# Fitting an antibody Fv to ribosomal protein bS6

The site on small ribosomal subunit protein bS6, from the Patescibacteria group, posed a mixed chemical problem: its helices set acidic side chains beside hydrophobic ones, while a neighboring loop carried lysines. Covering such a surface means displacing water from charges of both signs.

Target sequence: MKENKIKYQIVVVLDPKVEKKEVFIDKIGDFIDGMGAKVAKKENLGTKELAYEIKENNKADFWILNVESEKNLKFNDFNVFLNREVNVIRYLILK

Starting Fv: VH: QVQLVQSGAEVKKPGASVKVSCKASGYDFSRGYAHWVRQAPGQGLEWMGYILQKYDIIKYNEKFRGKATMTSDTSASTAYMELSSLRSDDTAVYYCARELRGYYYFDYWGQGTTVTVSS VL: DIVMTQSPSTLSASVGDRVTITCKASQDIDDDLAWYQQKPGKAPKLLISDADTLESGVPSRFSGSGSGTEFTLTISSLQPDDFATYFCQQYDSQSATFGQGTKLEIK

Predicted structure:
């Protein structure tokens, strides 16, 4: 019997000055793959104005990673990974 | 055939240091978690922490912060743990153990390295 | 910190017996529990993950059950190779905490 997959959305807010944003998003996807999960879809929502300045930026590039997993994920190490990435202004993990 | 082979037994005097190695084979070492677990004579198991080299992530059980230093050499597929300022109560078997996904249960273990600290 | 308490500390049994070992967690750990077998002078061996999932190559006479705070390891018909020390371990809090162990001895 195939169990229902657990779904997450990971919103990644990037510094608009990042070169080769797709390569960086692929790096995040590789981390997720190492957690035993699959990135089912990557969506670039484009550059959007921010309601207030963050890290000297009034605009940011928004990405959504749709993630599927057979098991509940533990994000502590993922949080350490992303919190150290200067190119990531913000991120949000939604279940 | 995942395999973890540890360095041999060590006998040390109080105040010395020891560095235990754990050579991995059969998987991509850089993407795995290398954990360390100790077992004092006649006692249970204590988790000491881990290193995940690919992302430069190291986490210590607070009990062992300052006592243990965990490093790795990805080119040699080897994890290391150094114990400093050894005392007699550091006498134990030290295991390396791996897991892949940050769930913190251990599917493969090294054979253990006995460290004996005696005056 | 989550405290894992095993009972009994020592269990004497005969070949063919059904034995049950209990592990209690100081807080709800869902099903984030593993069981290990350890023989003298050897490293622990993973038997069960997620409270009830048998690892590959582990004999079917081993089974696990439980969730929340109470868990059991059962050996349905004890074999000579099963005399060892057994540990439970929680991994719910992105840490590892082991029970103190249960030594299973020949009666």
């Amino acid at each position: 019997m195939k169990e229902n997959k657990i779904k997450y959305q990971i919103v990644v807010v990037l510094d608009p000055k990042v070169e080769k944003k797709e390569v960086f998003i692929d790096k995040i996807g590789d981390f997720i793959d190492g957690m035993g999960a699959k990135v089912a879809k990557k969506e670039n929502l484009g550059t959007k104005e921010l309601a207030y300045e963050i890290k000297e930026n009034n605009k940011a590039d928004f990405w959504i990673l749709n993630v599927e997993s057979e098991k509940n994920l533990k994000f502590n190490d993922f949080n350490v990974f992303l919190n150290r990435e200067v190119n990531v202004i913000r991120y949000l993990i939604l279940k | 055939q995942v395999q973890l082979v540890q360095s041999g037994a060590e006998v040390k005097k109080p105040g010395a240091s020891v560095k235990v190695s754990c050579k991995a084979s059969g998987y991509d070492f850089s993407r795995g978690y290398a954990h360390w677990v100790r077992q004092a004579p006649g006692q249970g198991l204590e988790w000491m922490g881990y290193i995940l080299q690919k992302y430069d992530i190291i986490k210590y059980n607070e009990k062992f912060r300052g006592k243990a230093t965990m490093t790795s050499d990805t080119s040699a597929s080897t994890a290391y743990m150094e114990l400093s300022s050894l005392r007699s109560d550091d006498t134990a078997v030290y295991y390396c153990a791996r897991e892949l996904r940050g769930y913190y249960y251990f599917d493969y273990w090294g054979q253990g390295t006995t460290v004996t600290v005696s005056s | 910190d989550i405290v894992m308490t095993q009972s009994p500390s020592t269990l004497s049994a005969s070949v063919g017996d059904r034995v049950t070992i209990t592990c209690k967690a100081s807080q709800d750990i869902d099903d984030d529990l593993a069981w290990y077998q350890q023989k003298p002078g050897k490293a622990p061996k993973l038997l069960i993950s997620d409270a009830d999932t048998l690892e590959s190559g582990v004999p079917s006479r081993f089974s696990g059950s439980g969730s929340g705070t109470e868990f059991t390891l059962t050996i349905s018909s004890l074999q000579p190779d099963d005399f060892a020390t057994y540990f439970c371990q929680q991994y719910d809090s992105q840490s590892a905490t082991f029970g103190q162990g249960t030594k299973l001895e020949i009666k």

All structures here were predicted, and every binding outcome was inferred from them, never measured. Numbering is sequential along each chain. Binder residues carry VH or VL, and all others belong to the target. Each design was compared with the parent, the best design up to then.

## The helical face and the lysine loop

The first design combined VH Y33W, VH Y55W and VL D50W, and was strongly disfavored by the calculation. In the parent, VH Y33 hydrogen-bonded to D77, VH Y55 lay against F31 and F81, and VL D50 paired with K71. The variant could not be placed reliably, so added bulk and lost polar contacts both remained plausible causes.

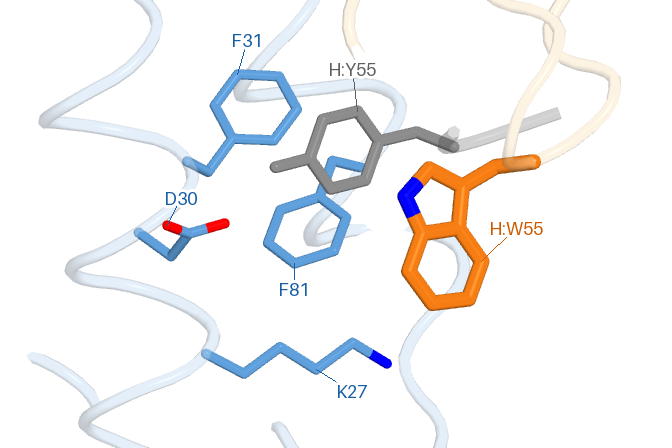
VH Y55W overlaid on the parent's pose near K27, D30, F31 and F81, with the old side chain gray, the new one orange and target residues blue. In every panel, a dashed line is a polar contact in that particular model; only those that persist from model to model count as bonds in the text.

VH R101G with VL Q94D was predicted to bind far more weakly. The arginine had rested on M35 and G36, while the glutamine had contacted K74 and hydrogen-bonded to the N76 backbone. No dependable complex emerged, and neither substitution could be singled out.

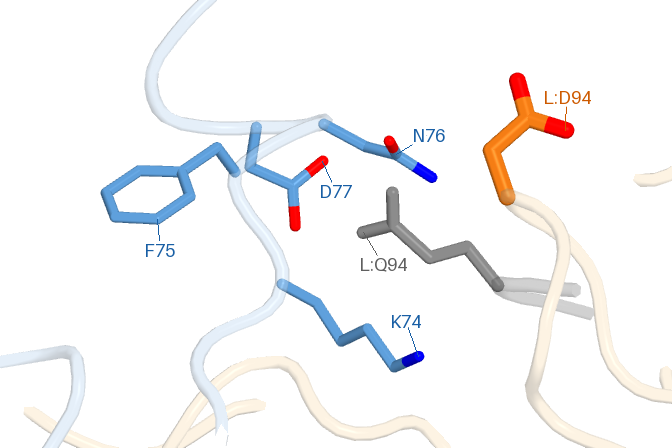
VL Q94D with target K74, F75, N76 and D77.

VH Y33K alone was predicted to be beneficial and was carried forward. The tyrosine's hydrogen bond and packing with D77 gave way to a salt bridge, suggesting that this carboxylate preferred a charged partner. Elsewhere, VH I57 reached F81 and VH R101 engaged the side chain and backbone of target D33, although VL D92 lost its salt bridge to K74.

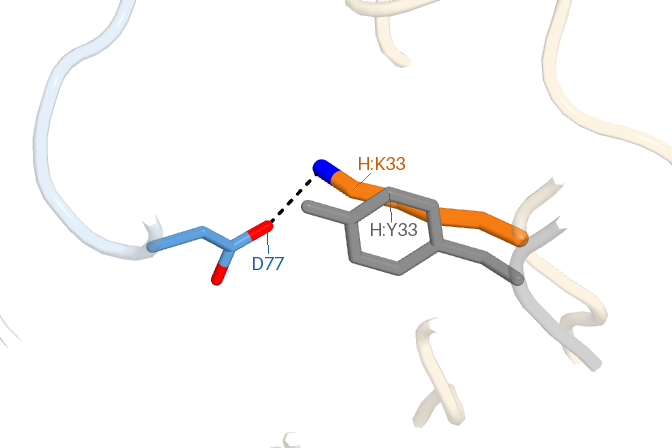
VH Y33K beside target D77.

## VH CDR1 and CDR2 along the helices

A design carrying VH Y50R, VH L52N and VH Y104Q was much less likely to bind, by the model. VH Y50 had hydrogen-bonded to D77, VH L52 had covered F31 and D77, and VH Y104 had leaned on K74. With no trustworthy pose, the cause stayed open, but extra positive charge near D77 did not rescue this combination.

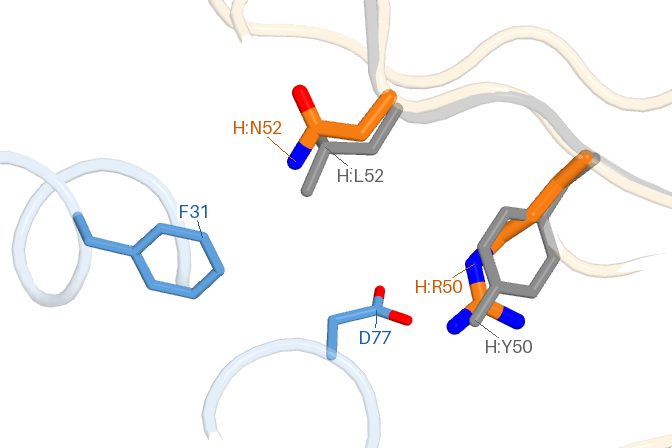
VH L52N and VH Y50R superimposed on the parent's pose near F31 and D77.

The calculation disfavored VH R31H. Arginine had formed salt bridges with target D30 and D33, whereas histidine only grazed D30 and G34. Being shorter and mostly uncharged, it probably could not satisfy the acidic patch.

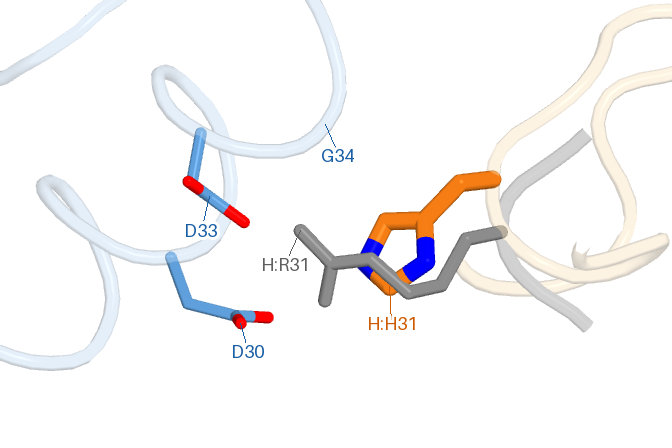
VH R31H with target D30, D33 and G34.

VH I57E was predicted to be severely deleterious. The isoleucine had nestled among F31, D77, V80 and F81, and the variant found no convincing placement. Burying a carboxylate against hydrophobic side chains, next to another acid, was the likely penalty.

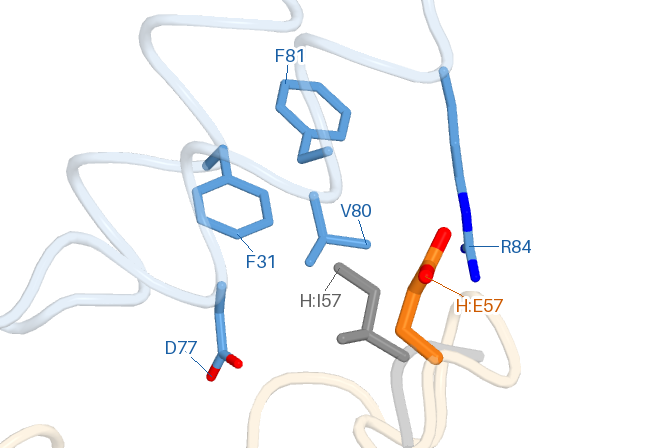
VH I57E overlaid on the parent's pose among F31, D77, V80, F81 and R84.

## The CDR3 loops around K74

Together, VL Y91W and VL D92W were predicted to be neutral, so the parent was retained. Both positions had only skimmed the lysine loop. Now VL W91 lay against K74 and VL W92 made a backbone hydrogen bond to it, while VH Y104 and VH Y105 gained hydrogen bonds to D77 and K71, respectively. The richer contacts brought no computed advantage.

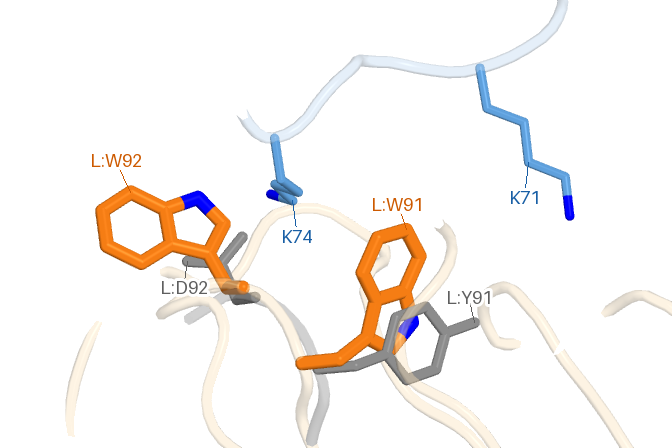
VL Y91W and VL D92W near target K71 and K74.

Combining VH L52P, VH G102E and VH Y104W made binding far less likely, by the model. The original residues had met F31 and D77, brushed M35, and contacted K74, respectively. No reliable pose remained. Introducing proline or replacing glycine can distort a loop, though the larger ring could equally have been responsible.

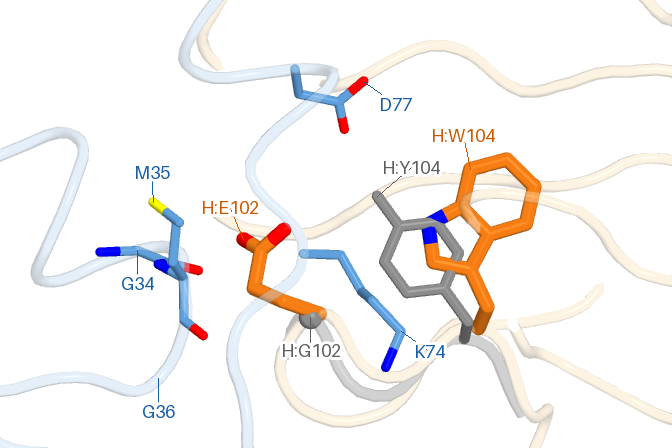
VH G102E and VH Y104W superimposed on the parent's pose with G34, M35, G36, K74 and D77.

The design with VL D92Y and VL Q94D was predicted to bind more tightly and became the parent. VL position 92 still made only glancing contact with K74, while VL D94 lay against K74 and N76 without the glutamine's hydrogen bond to N76. Moving the negative charge may have suited the lysine, but no new salt bridge confirmed that. The result also cast suspicion on VH R101G in the earlier pairing with VL Q94D, albeit in a different background.

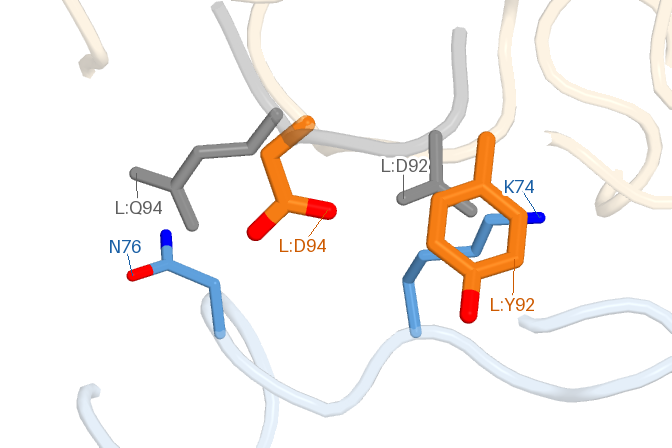
VL Q94D and VL D92Y beside target K74 and N76.

## The CDR1 loops and the charged flanks

VH S30T, VH R31K and VL D94F were heavily disfavored as a set. VH position 30 made no lasting contact before or after. The lysine kept the arginine's charge but not its salt bridges to target D30 and D33, and the phenylalanine met N76 but no longer K74. Either loss could have outweighed a new hydrogen bond from VH Y104 to D77.

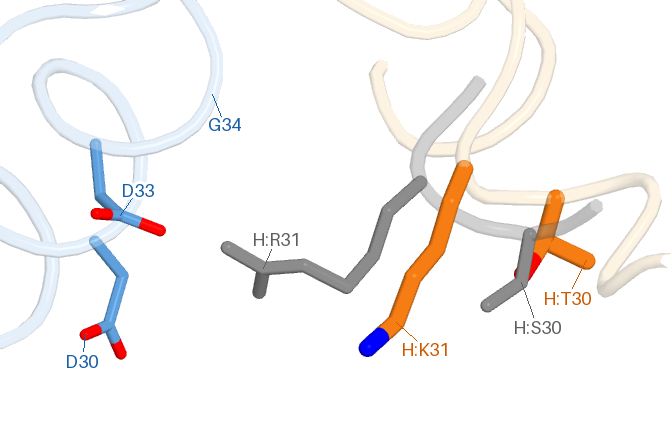
VH R31K and VH S30T near target D30, D33 and G34.

With VH G32A, the Fv was predicted to bind more weakly. Neither residue held a persistent target contact, so the methyl group presumably acted through loop shape. VH CDR3 gained contacts with G36 and K71, but VH L52 lost its packing against F31 and D77, and VH I57 lost F81.

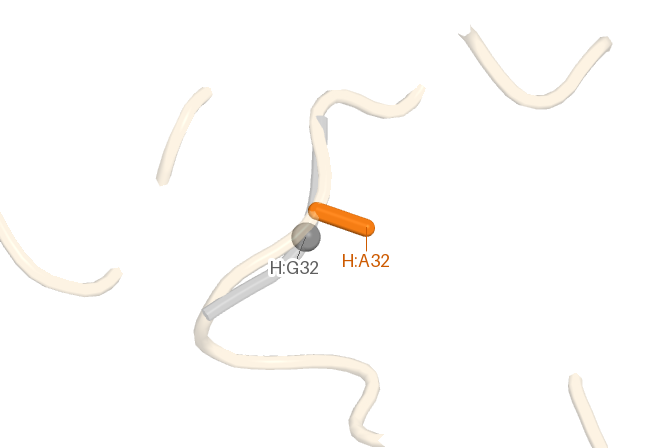
VH G32A, with no target residue near enough to draw.

The calculation favored VH Q53I, VL D32E and VL E55R together, and all three were kept. Only VL position 32 consistently met the target: aspartate had paired with K71 and K74, whereas the longer glutamate paired with K74 alone. The contacts did not explain the gain, and no single substitution could claim it.

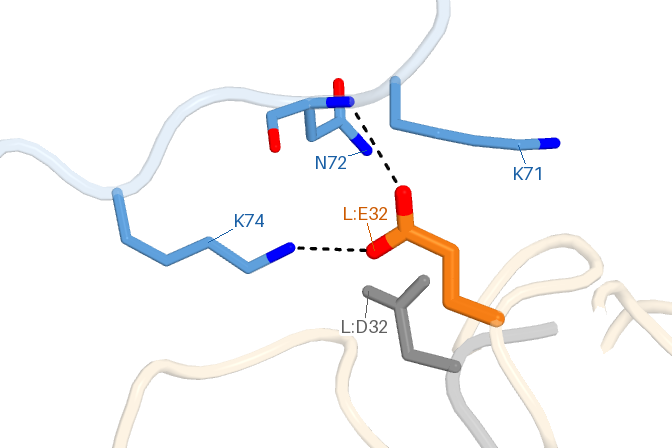
VL D32E with target K71, N72 and K74.

Much weaker binding was predicted for VH R101S with VL Y92D and VL D94W. The arginine had held target D33 by salt bridge and backbone hydrogen bond while resting on G34, and both VL residues had bordered K74. The model could not settle on a complex. Serine's short reach was one possible cause, and disruption beside the lysine another.

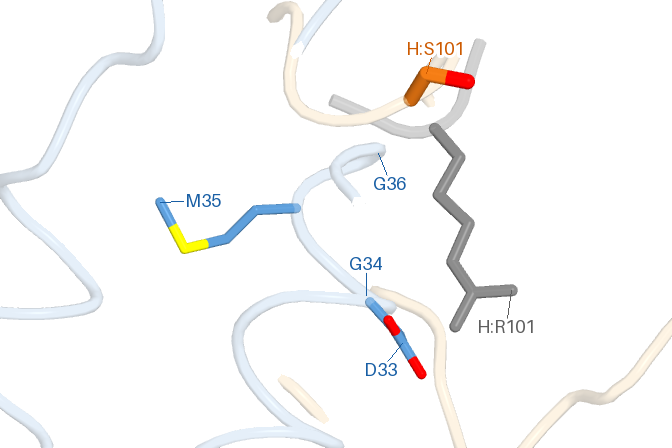
VH R101S near target D33, G34, M35 and G36.

On its own, VL E32H was predicted to be deleterious. The salt bridge to K74 was replaced by faint contacts with K71, N72 and K74. Since aspartate and glutamate had both formed ion pairs here, negative charge appeared to be what mattered.

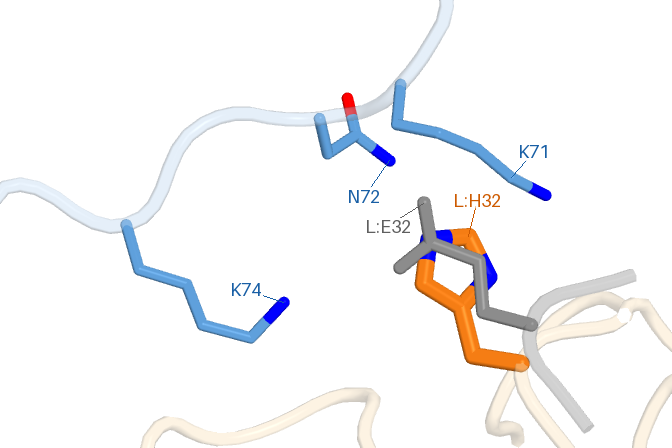
VL E32H beside target K71, N72 and K74.

VH Y50F, VH R101I and VL S93Y gave a design that the calculation strongly disfavored. It removed the hydroxyl that had bonded to D77 and the charge that had paired with target D33, and enlarged a residue at the fringe of K74. The polar losses were reasonable suspects, but there was no credible pose to inspect.

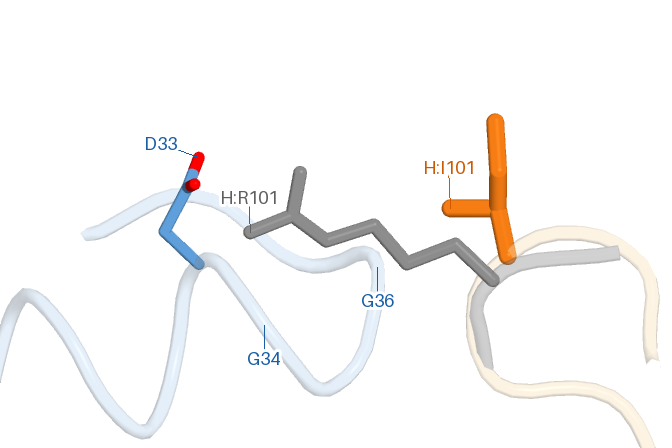
VH R101I overlaid on the parent's pose near target D33, G34 and G36.

## The interface as a whole

The best design carried VH Y33K and VH Q53I, with VL D32E, VL E55R, VL D92Y and VL Q94D. By the model, it was far more likely to bind than the starting Fv, although confidence in its interface was only moderate.

Final Fv: VH: QVQLVQSGAEVKKPGASVKVSCKASGYDFSRGKAHWVRQAPGQGLEWMGYILIKYDIIKYNEKFRGKATMTSDTSASTAYMELSSLRSDDTAVYYCARELRGYYYFDYWGQGTTVTVSS VL: DIVMTQSPSTLSASVGDRVTITCKASQDIDDELAWYQQKPGKAPKLLISDADTLRSGVPSRFSGSGSGTEFTLTISSLQPDDFATYFCQQYYSDSATFGQGTKLEIK

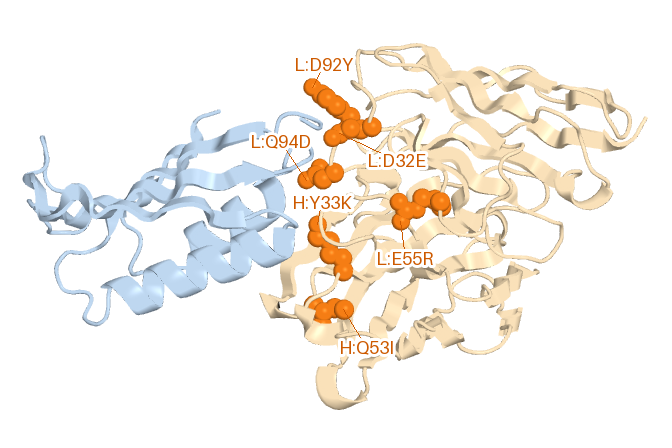
The final complex, with the target pale blue, the binder pale orange and side chains that differ from the start as orange spheres.

The predictions favored complementary charges around a hydrophobic center. Single substitutions gave the clearest support: lysine at VH 33 for D77, arginine at VH 31 for target D30 and D33, an acid at VL 32 for K74, and a nonpolar side chain at VH 57. That isoleucine, with VH L52 and VH Y55, covered the patch formed by F31, V80 and F81. Support for VH R101 at target D33, the VH Y50 hydroxyl at D77, and VL D94 beside K74 and N76 came only from combined substitutions.

The calculations argued against putting an acid into the hydrophobic patch, trading salt bridges for histidine, or enlarging VH G32 even to alanine. No design that added tryptophan improved on its parent, even when it gained contacts.